Designing a small protein binder for thioredoxin

The target is a thioredoxin from Actinomycetes, a member of a family of small proteins that reduce disulfide bonds.

Target sequence: MASITLDEANFESTVTSGGIVLVDFWAEWCGPCKRFGPIFEDASGKNEDIVFGKVDTESALDLATQLQIQAIPTLMAFKDGKLLFRNSGALNAAQLDSLISQVREYEPGKDEND

Starting binder, a 75-residue helical miniprotein: SEKNRRYRQRLILIANGNKEMIELVNKAFEKEPSEEFYKKLDKVFEKYKDKDSDKDWEEQAKELLKLLKEYLKEN

Co-folded model of the target and the binder:
Amino acid sequence: MASITLDEANFESTVTSGGIVLVDFWAEWCGPCKRFGPIFEDASGKNEDIVFGKVDTESALDLATQLQIQAIPTLMAFKDGKLLFRNSGALNAAQLDSLISQVREYEPGKDEND
Amino acid sequence: SEKNRRYRQRLILIANGNKEMIELVNKAFEKEPSEEFYKKLDKVFEKYKDKDSDKDWEEQAKELLKLLKEYLKEN
């Protein structure tokens, strides 16, 4: 599944919809974002059960301000509406894959071995 | 203004969590900056528009911090 655009209108409903949601905060003039963007997009095609959302901090200025985004790229990971990960910096593909695996295994109550 | 808000946010994001730089950005943009200052900022943005490395990002921030300090010293 390709990434979707998030803004003030759909951010909250998307990240609280259930399941796993990853959010990439970016801007077109951001060099490091240009390196992370393709990695994020590639992961979206490999993980079609996960919602990959992108927030353009230029077009969603109020949202970025509300969330106190003070560095880009910033990656957030939500599972069932709970923020599990928030950090700035461009992850490489292995680091993003590792994060996704950790998020999938979070939630002990959903763990079939319980 | 919209221009003020957009330049301010861009500088905050380039500051990459540097609290000193973020504070100077906020001070410089408490009122509408001069057109000369905007032009100086634009020159730095243009210099780095096609430079994607982490080092280039850091160097852009350093140049912008210098401009912020110079502007606030004069105003």
């Amino acid at each position: 599944m390709a990434s979707i655009t998030l803004d003030e209108a759909n951010f909250e409903s998307t990240v609280t919809s259930g399941g796993i949601v990853l959010v990439d905060f970016w801007a077109e003039w951001c060099g490091p974002c240009k390196r992370f963007g393709p990695i994020f997009e590639d992961a979206s095609g490999k993980n079609e059960d996960i919602v990959f959302g992108k927030v353009d901090t230029e077009s969603a200025l109020d949202l970025a301000t509300q969330l106190q985004i003070q560095a880009i790229p910033t990656l957030m990971a939500f599972k069932d509406g709970k923020l599990l990960f928030r950090n700035s910096g461009a992850l490489n593909a292995a680091q993003l894959d590792s994060l996704i695996s950790q998020v999938r295994e979070y939630e002990p109550g959903k763990d079939e071995n319980d | 203004s919209e221009k003020n808000r957009r330049y301010r946010q861009r500088l905050i994001l380039i500051a990459n969590g540097n609290k000193e730089m973020i504070e100077l950005v906020n001070k410089a943009f408490e009122k509408e900056p001069s057109e000369e200052f905007y032009k100086k900022l634009d020159k730095v943005f243009e210099k780095y528009k096609d430079k994607d490395s982490d080092k280039d990002w850091e160097e852009q921030a350093k140049e912008l911090l210098k401009l912020l300090k110079e502007y606030l010293k004069e105003n």

The site includes the target's W29 and the neighbouring stretch from C30 to R35, the region from T57 to T65, the loop from I69 to I72, and strand residues N87 and S88. Every structure and change in binding described here comes from computation, not from experiment.

Each step makes one mutation in the binder and compares it with the parent sequence, the best design so far. A mutation is carried forward only where stated.

Problem: Binder D54, in helix 4, forms a salt bridge with target R35. Classify D54G as predicted to enhance affinity, reduce it or leave it alone.

Solution: Predicted to reduce it. Glycine makes no lasting contact with the target. Losing the charge pair is the likely cost, and glycine's flexibility may also loosen the helix.

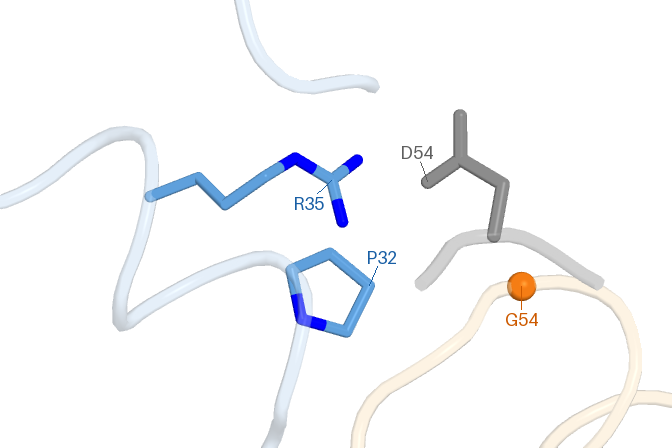
D54G beside target P32 and R35, with the old side chain gray, the new one orange and target residues blue. Each close-up shows one of several predicted models, with close polar atoms joined by dashes; some don't hold up in repeat predictions, and the text doesn't count them.

Problem: Binder R10, in helix 1, rests against target W29. Is predicted binding worse or better with R10L?

Solution: Much worse. The binder can no longer be placed reliably, so there are no new contacts to interpret. Arginine can lay its flat, charged tip over an aromatic ring, which leucine cannot imitate, and this may be what is missing.

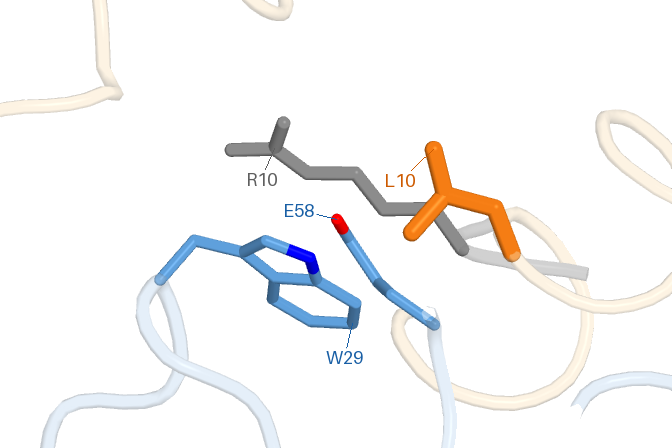
R10L with target W29 and E58.

Problem: Binder N16, in the loop after helix 1, grazes target Q70, A71 and I72. Is N16L likely to harm binding?

Solution: Yes, it is predicted to be harmful, and the modelled complex becomes uncertain. Leucine lacks asparagine's hydrogen-bonding groups, so the loop may need a polar side chain here.

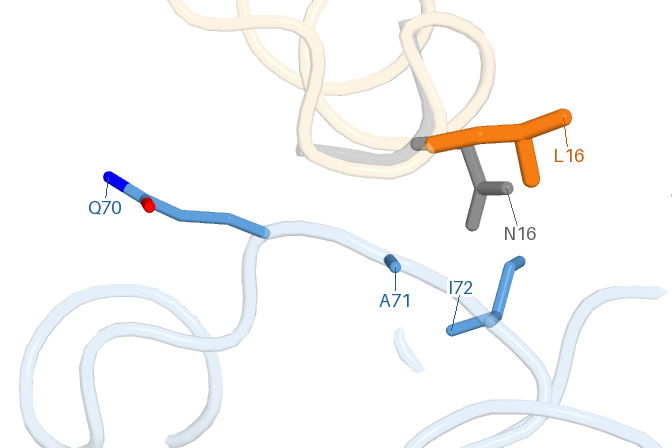
N16L with target Q70, A71 and I72.

Problem: Binder K49, in helix 3, only brushes target K34. How would you classify the predicted effect of K49L on affinity?

Solution: Neutral. The leucine reaches target W29, yet the design fares about the same and the parent sequence stays. An added hydrophobic contact need not bring a net gain.

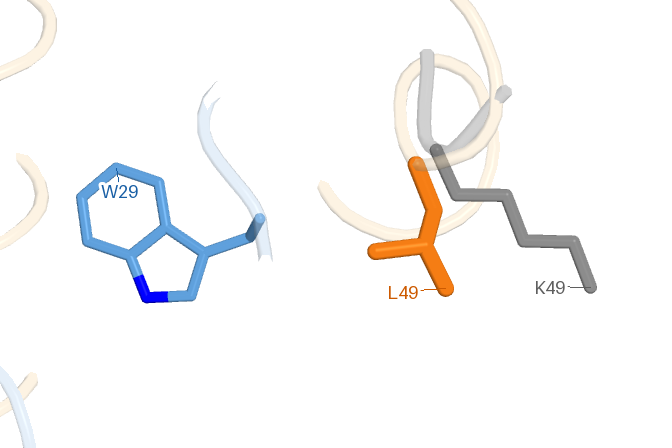
K49L with target W29.

Problem: Binder N16 still lies lightly against target Q70, A71 and I72. Is modelled binding worse or better with N16D?

Solution: Better, and N16D joins the parent sequence. Aspartate only skims Q70 and A71, so the contacts do not account for the gain. Taken with the leucine result, it suggests that a short polar side chain suits this loop, perhaps by steadying its turn.

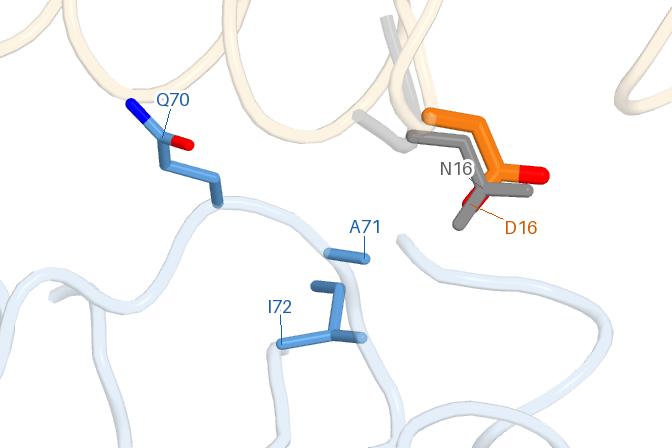
N16D with target Q70, A71 and I72.

Problem: Binder R6, in helix 1, hydrogen-bonds to the backbone of target E58 and leans on L61. Would you expect R6I to harm binding?

Solution: Yes, it is likely harmful. Isoleucine keeps only a faint touch on L61 and has no side-chain donor for E58. Binder D52 gains a backbone hydrogen bond to target R35, but that apparently cannot make up the loss.

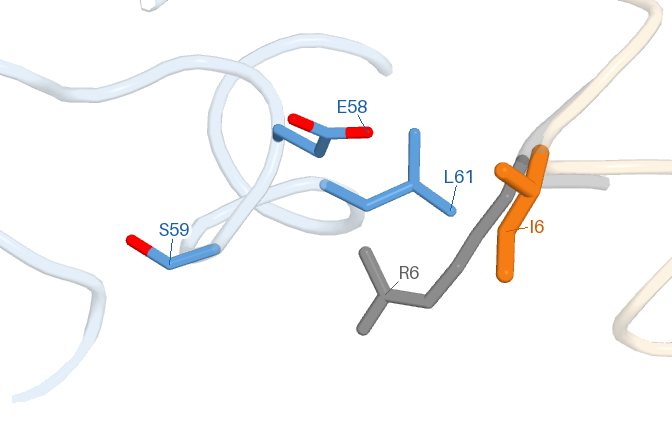
R6I with target E58, S59 and L61.

Problem: Binder W57, in helix 4, covers target W29, C30 and P32. Is W57A predicted to be affinity-enhancing, affinity-reducing or neutral?

Solution: Affinity-reducing, in the model. Alanine has no sustained contact with the target. Tryptophan's broad ring probably shields this nonpolar patch from water, and a methyl group is too small for the job.

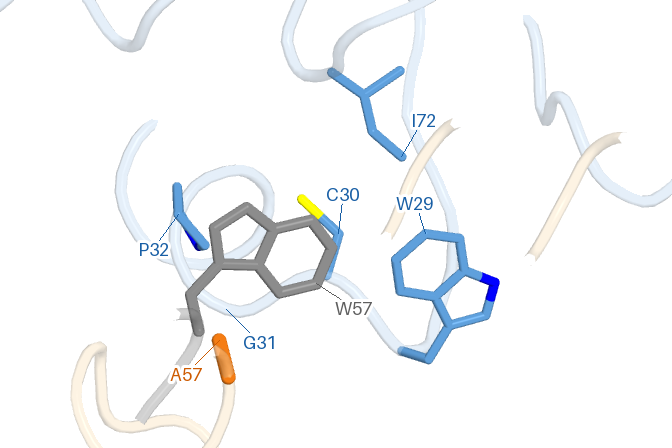
W57A with target W29, C30, G31, P32 and I72.

Problem: Binder I14, in helix 1, also sits against target W29. Does I14L make predicted binding worse or better?

Solution: Worse. Leucine still meets W29, so no lost contact explains it. The two side chains are the same size but branch at different points, and isoleucine's shape may simply fit more closely.

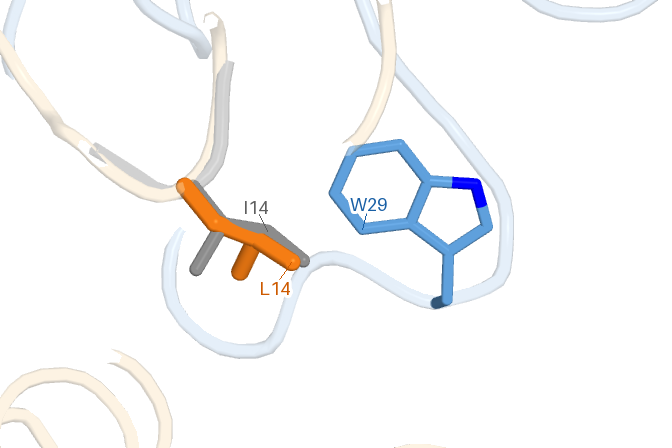
I14L with target W29.

Problem: Binder R5, in helix 1, lies along target L61 and forms a salt bridge with D62. Is R5F likely to be harmful to binding?

Solution: Yes, the predicted harm is large, and no dependable binding arrangement emerges. Arginine offers a nonpolar stem to the leucine and a positive tip to the aspartate. Phenylalanine could supply only the nonpolar part, a plausible reason for the drop.

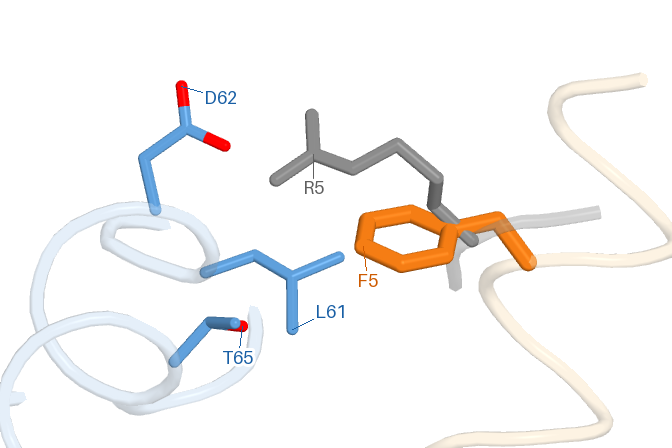
R5F with target L61, D62 and T65.

Problem: Binder K51, in the loop before helix 4, has no regular contact with the target. Classify K51Y by its predicted effect on affinity.

Solution: Strongly affinity-reducing in the prediction. Tyrosine just grazes target G31, while the neighbouring binder D52 loses its salt bridge with target K34. The bulky ring may shift the loop and so disturb an interaction it takes no part in.

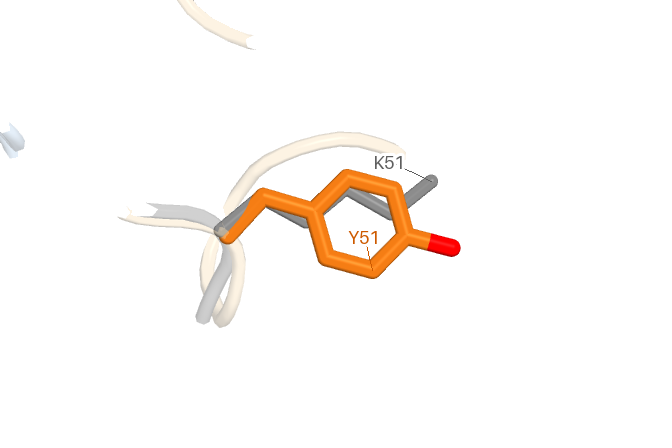
K51Y, with no target residue near enough to be drawn.

Problem: Binder S53, in the same loop, also makes no steady contact with the target. Is computed binding worse or better with S53E?

Solution: Worse. Glutamate stays clear of the target too, leaving the cause open. A serine just before a helix often caps it, so the cost could lie within the binder.

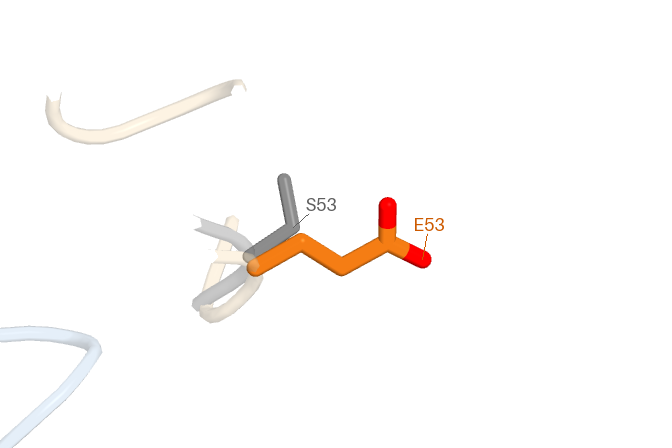
S53E, with no target residue close enough to show.

Problem: Binder G17, in the loop after helix 1, makes only slight contact with target Q70 in the current parent sequence. Should G17K be expected to harm binding?

Solution: No, it is likely beneficial, and G17K is carried forward alongside N16D. The lysine's backbone hydrogen-bonds to that of Q70, and the residue also rests on target A71 and hydrogen-bonds to S88. The starting glycine could make the same backbone bond, so the gain may owe more to a long side chain reaching fresh surface.

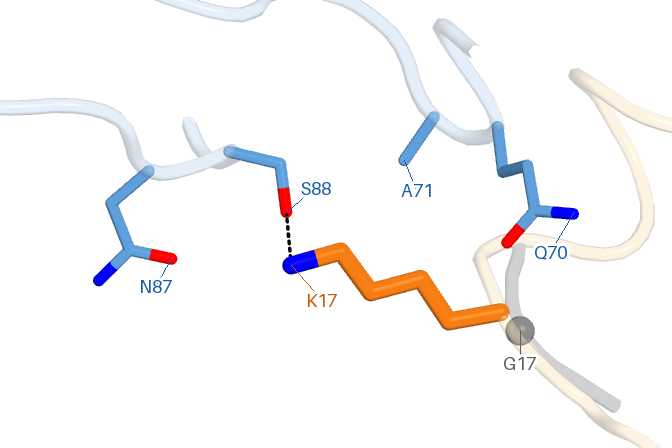
G17K with target Q70, A71, N87 and S88.

Problem: Binder D52, in the loop before helix 4, nestles against target G31 and K34 and forms a salt bridge with K34. Is D52E predicted to raise affinity, lower it or be neutral?

Solution: Neutral, so the parent sequence keeps aspartate. Glutamate still lies against K34, but the salt bridge and the G31 contact are gone. Keeping a negative charge nearby may be enough. This also suggests that the lost salt bridge alone does not explain the K51Y result.

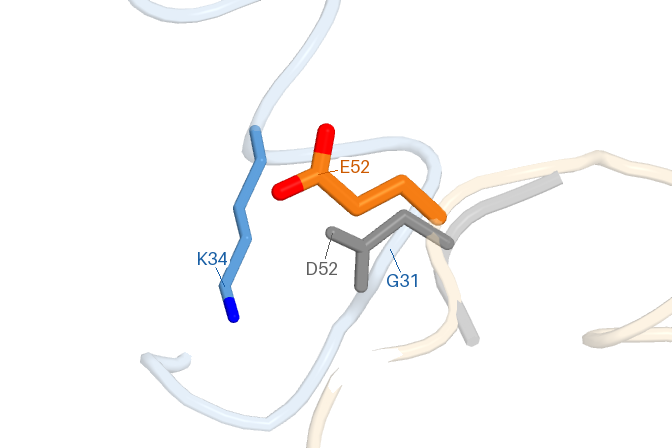
D52E with target G31 and K34.

Problem: Binder L13, in helix 1, fits among target W29, I69, Q70, A71 and I72. Is predicted binding worse or better with L13A?

Solution: Far worse. Alanine retains only W29 and I72. Binder I14 also loses target W29, and binder K17 loses target A71 and S88. Leucine seems both to fill the centre of the site and to position its neighbours.

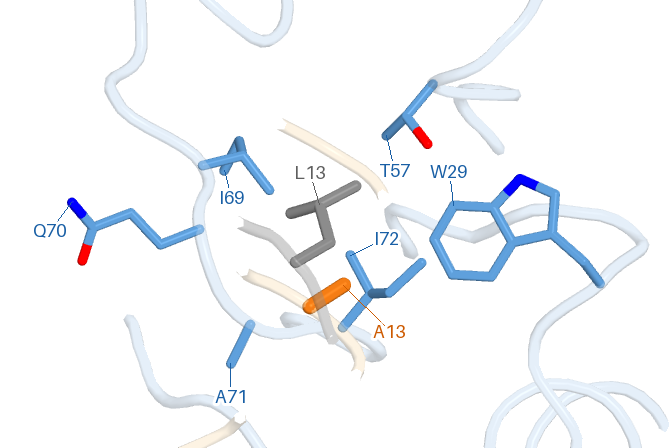
L13A with target W29, T57, I69, Q70, A71 and I72.

Problem: In the current parent sequence, binder R6 holds target E58 through a salt bridge and a hydrogen bond to its backbone. Is R6A likely to harm binding?

Solution: Yes, it is predicted to be very harmful. Alanine merely brushes target L61. Both it and isoleucine give up E58, which points to arginine's polar tip as the important feature. Isoleucine's extra bulk may have softened the loss.

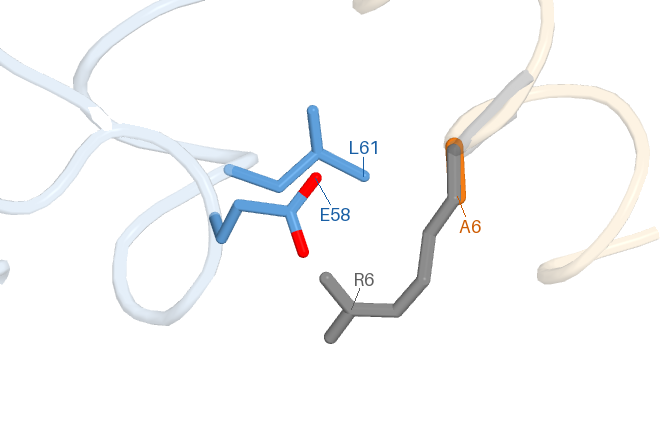
R6A with target E58 and L61.

Problem: Binder R10 continues to rest on target W29. Into which class does R10Q fall in the prediction: affinity-enhancing, affinity-reducing or neutral?

Solution: Predicted to be sharply affinity-reducing. Glutamine still lies against W29, so touching the ring is not sufficient. Like leucine, it lacks arginine's positive charge, which could favor both the aromatic face and the nearby acidic target E58.

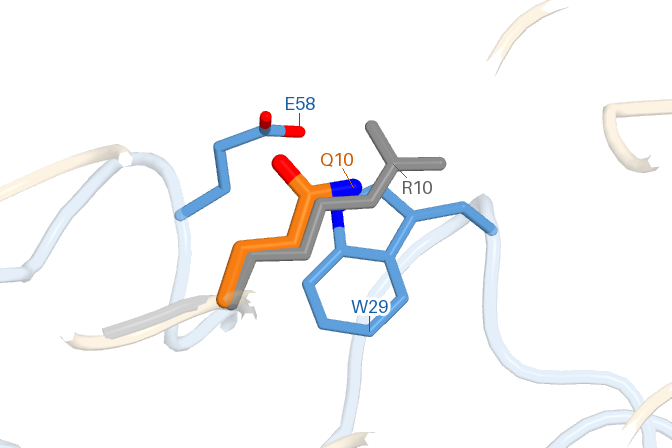
R10Q with target W29 and E58.

Problem: Binder L13 spans target W29 and the loop from I69 to I72. Is modelled binding worse or better with L13I?

Solution: Much worse. Isoleucine keeps W29, Q70 and I72 but loses I69 and A71. Binder I14 again parts from target W29, and binder K17 from target A71. Together with the alanine result, this implies that the site needs leucine's shape as well as its bulk.

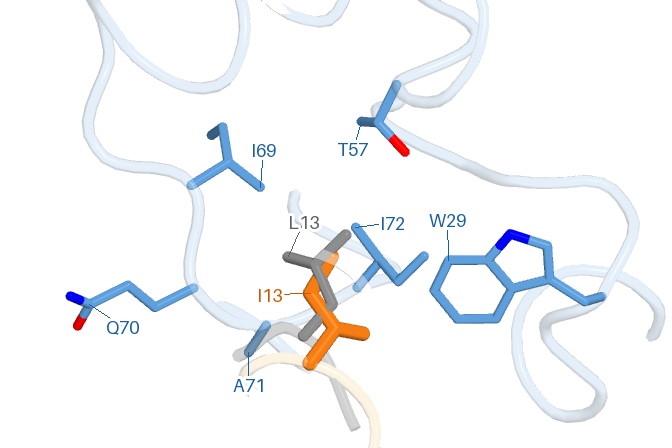
L13I with target W29, T57, I69, Q70, A71 and I72.

Problem: Binder R10 has target W29 as its packing partner. Would R10S be expected to harm binding?

Solution: Yes, severely, according to the prediction, and the binder's position on the target becomes uncertain. Nonpolar leucine, polar glutamine and small serine all fare far worse than arginine, consistent with a need for its reach and charge.

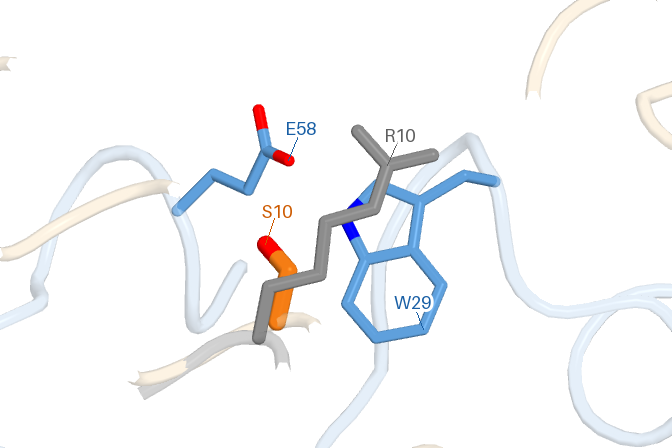
R10S with target W29 and E58.

Problem: Binder A15, at the end of helix 1, has no persistent contact with the target. Classify A15S as predicted to enhance affinity, reduce it or be neutral.

Solution: Predicted to enhance it, and A15S is kept. Serine itself only grazes target Q70, but binder K17 and I22 now both settle against that residue. The benefit may be indirect, through a small adjustment of the helix end and adjoining loop.

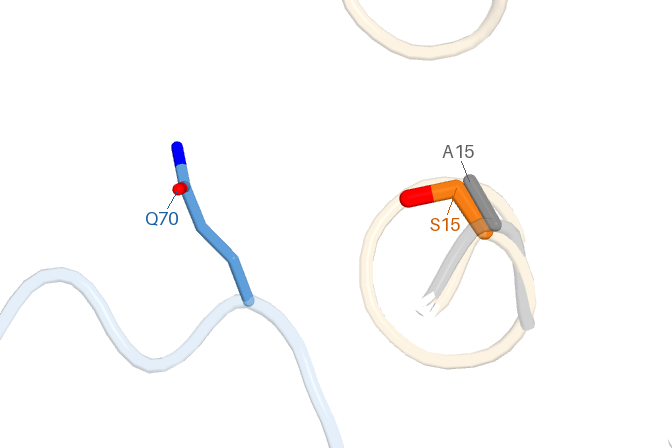
A15S with target Q70.

The best design overall carries A15S+N16D+G17K. It is predicted to bind far better than the starting binder, and its interface is modelled with confidence.

Final sequence: SEKNRRYRQRLILISDKNKEMIELVNKAFEKEPSEEFYKKLDKVFEKYKDKDSDKDWEEQAKELLKLLKEYLKEN

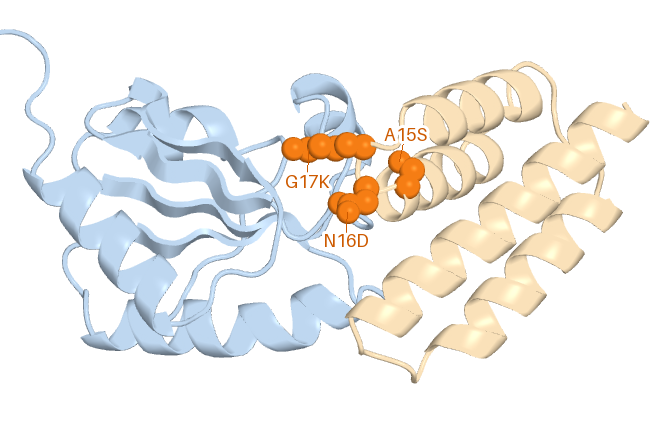
The final complex, with the target pale blue, the binder pale orange and the side chains that differ from the start as orange spheres.

The predictions favor a binder with a closely fitted nonpolar centre: leucine at position 13 between target W29 and the I69 to I72 loop, isoleucine at 14 against W29, and tryptophan at 57 over W29, C30 and P32. Around it they favor arginine at binder positions 5, 6 and 10, facing target D62, E58 and W29 respectively. Acidic residues suit the target's basic edge, with aspartate at binder 54 for R35 and either aspartate or glutamate at 52 near K34. Binder Q9, I12 and I22 also contact the target, but their roles are untested.

The predicted gains all come where helix 1 turns into a loop beside target Q70, with short polar residues at binder 15 and 16 and a lysine at 17 reaching target A71 and S88. The same predictions argue against shrinking or rebranching the central hydrophobic residues, replacing those arginines with uncharged side chains, and putting leucine at 16 or glycine at 54. They also disfavor tyrosine at 51 and glutamate at 53, even though the original residues there have no steady contact with the target.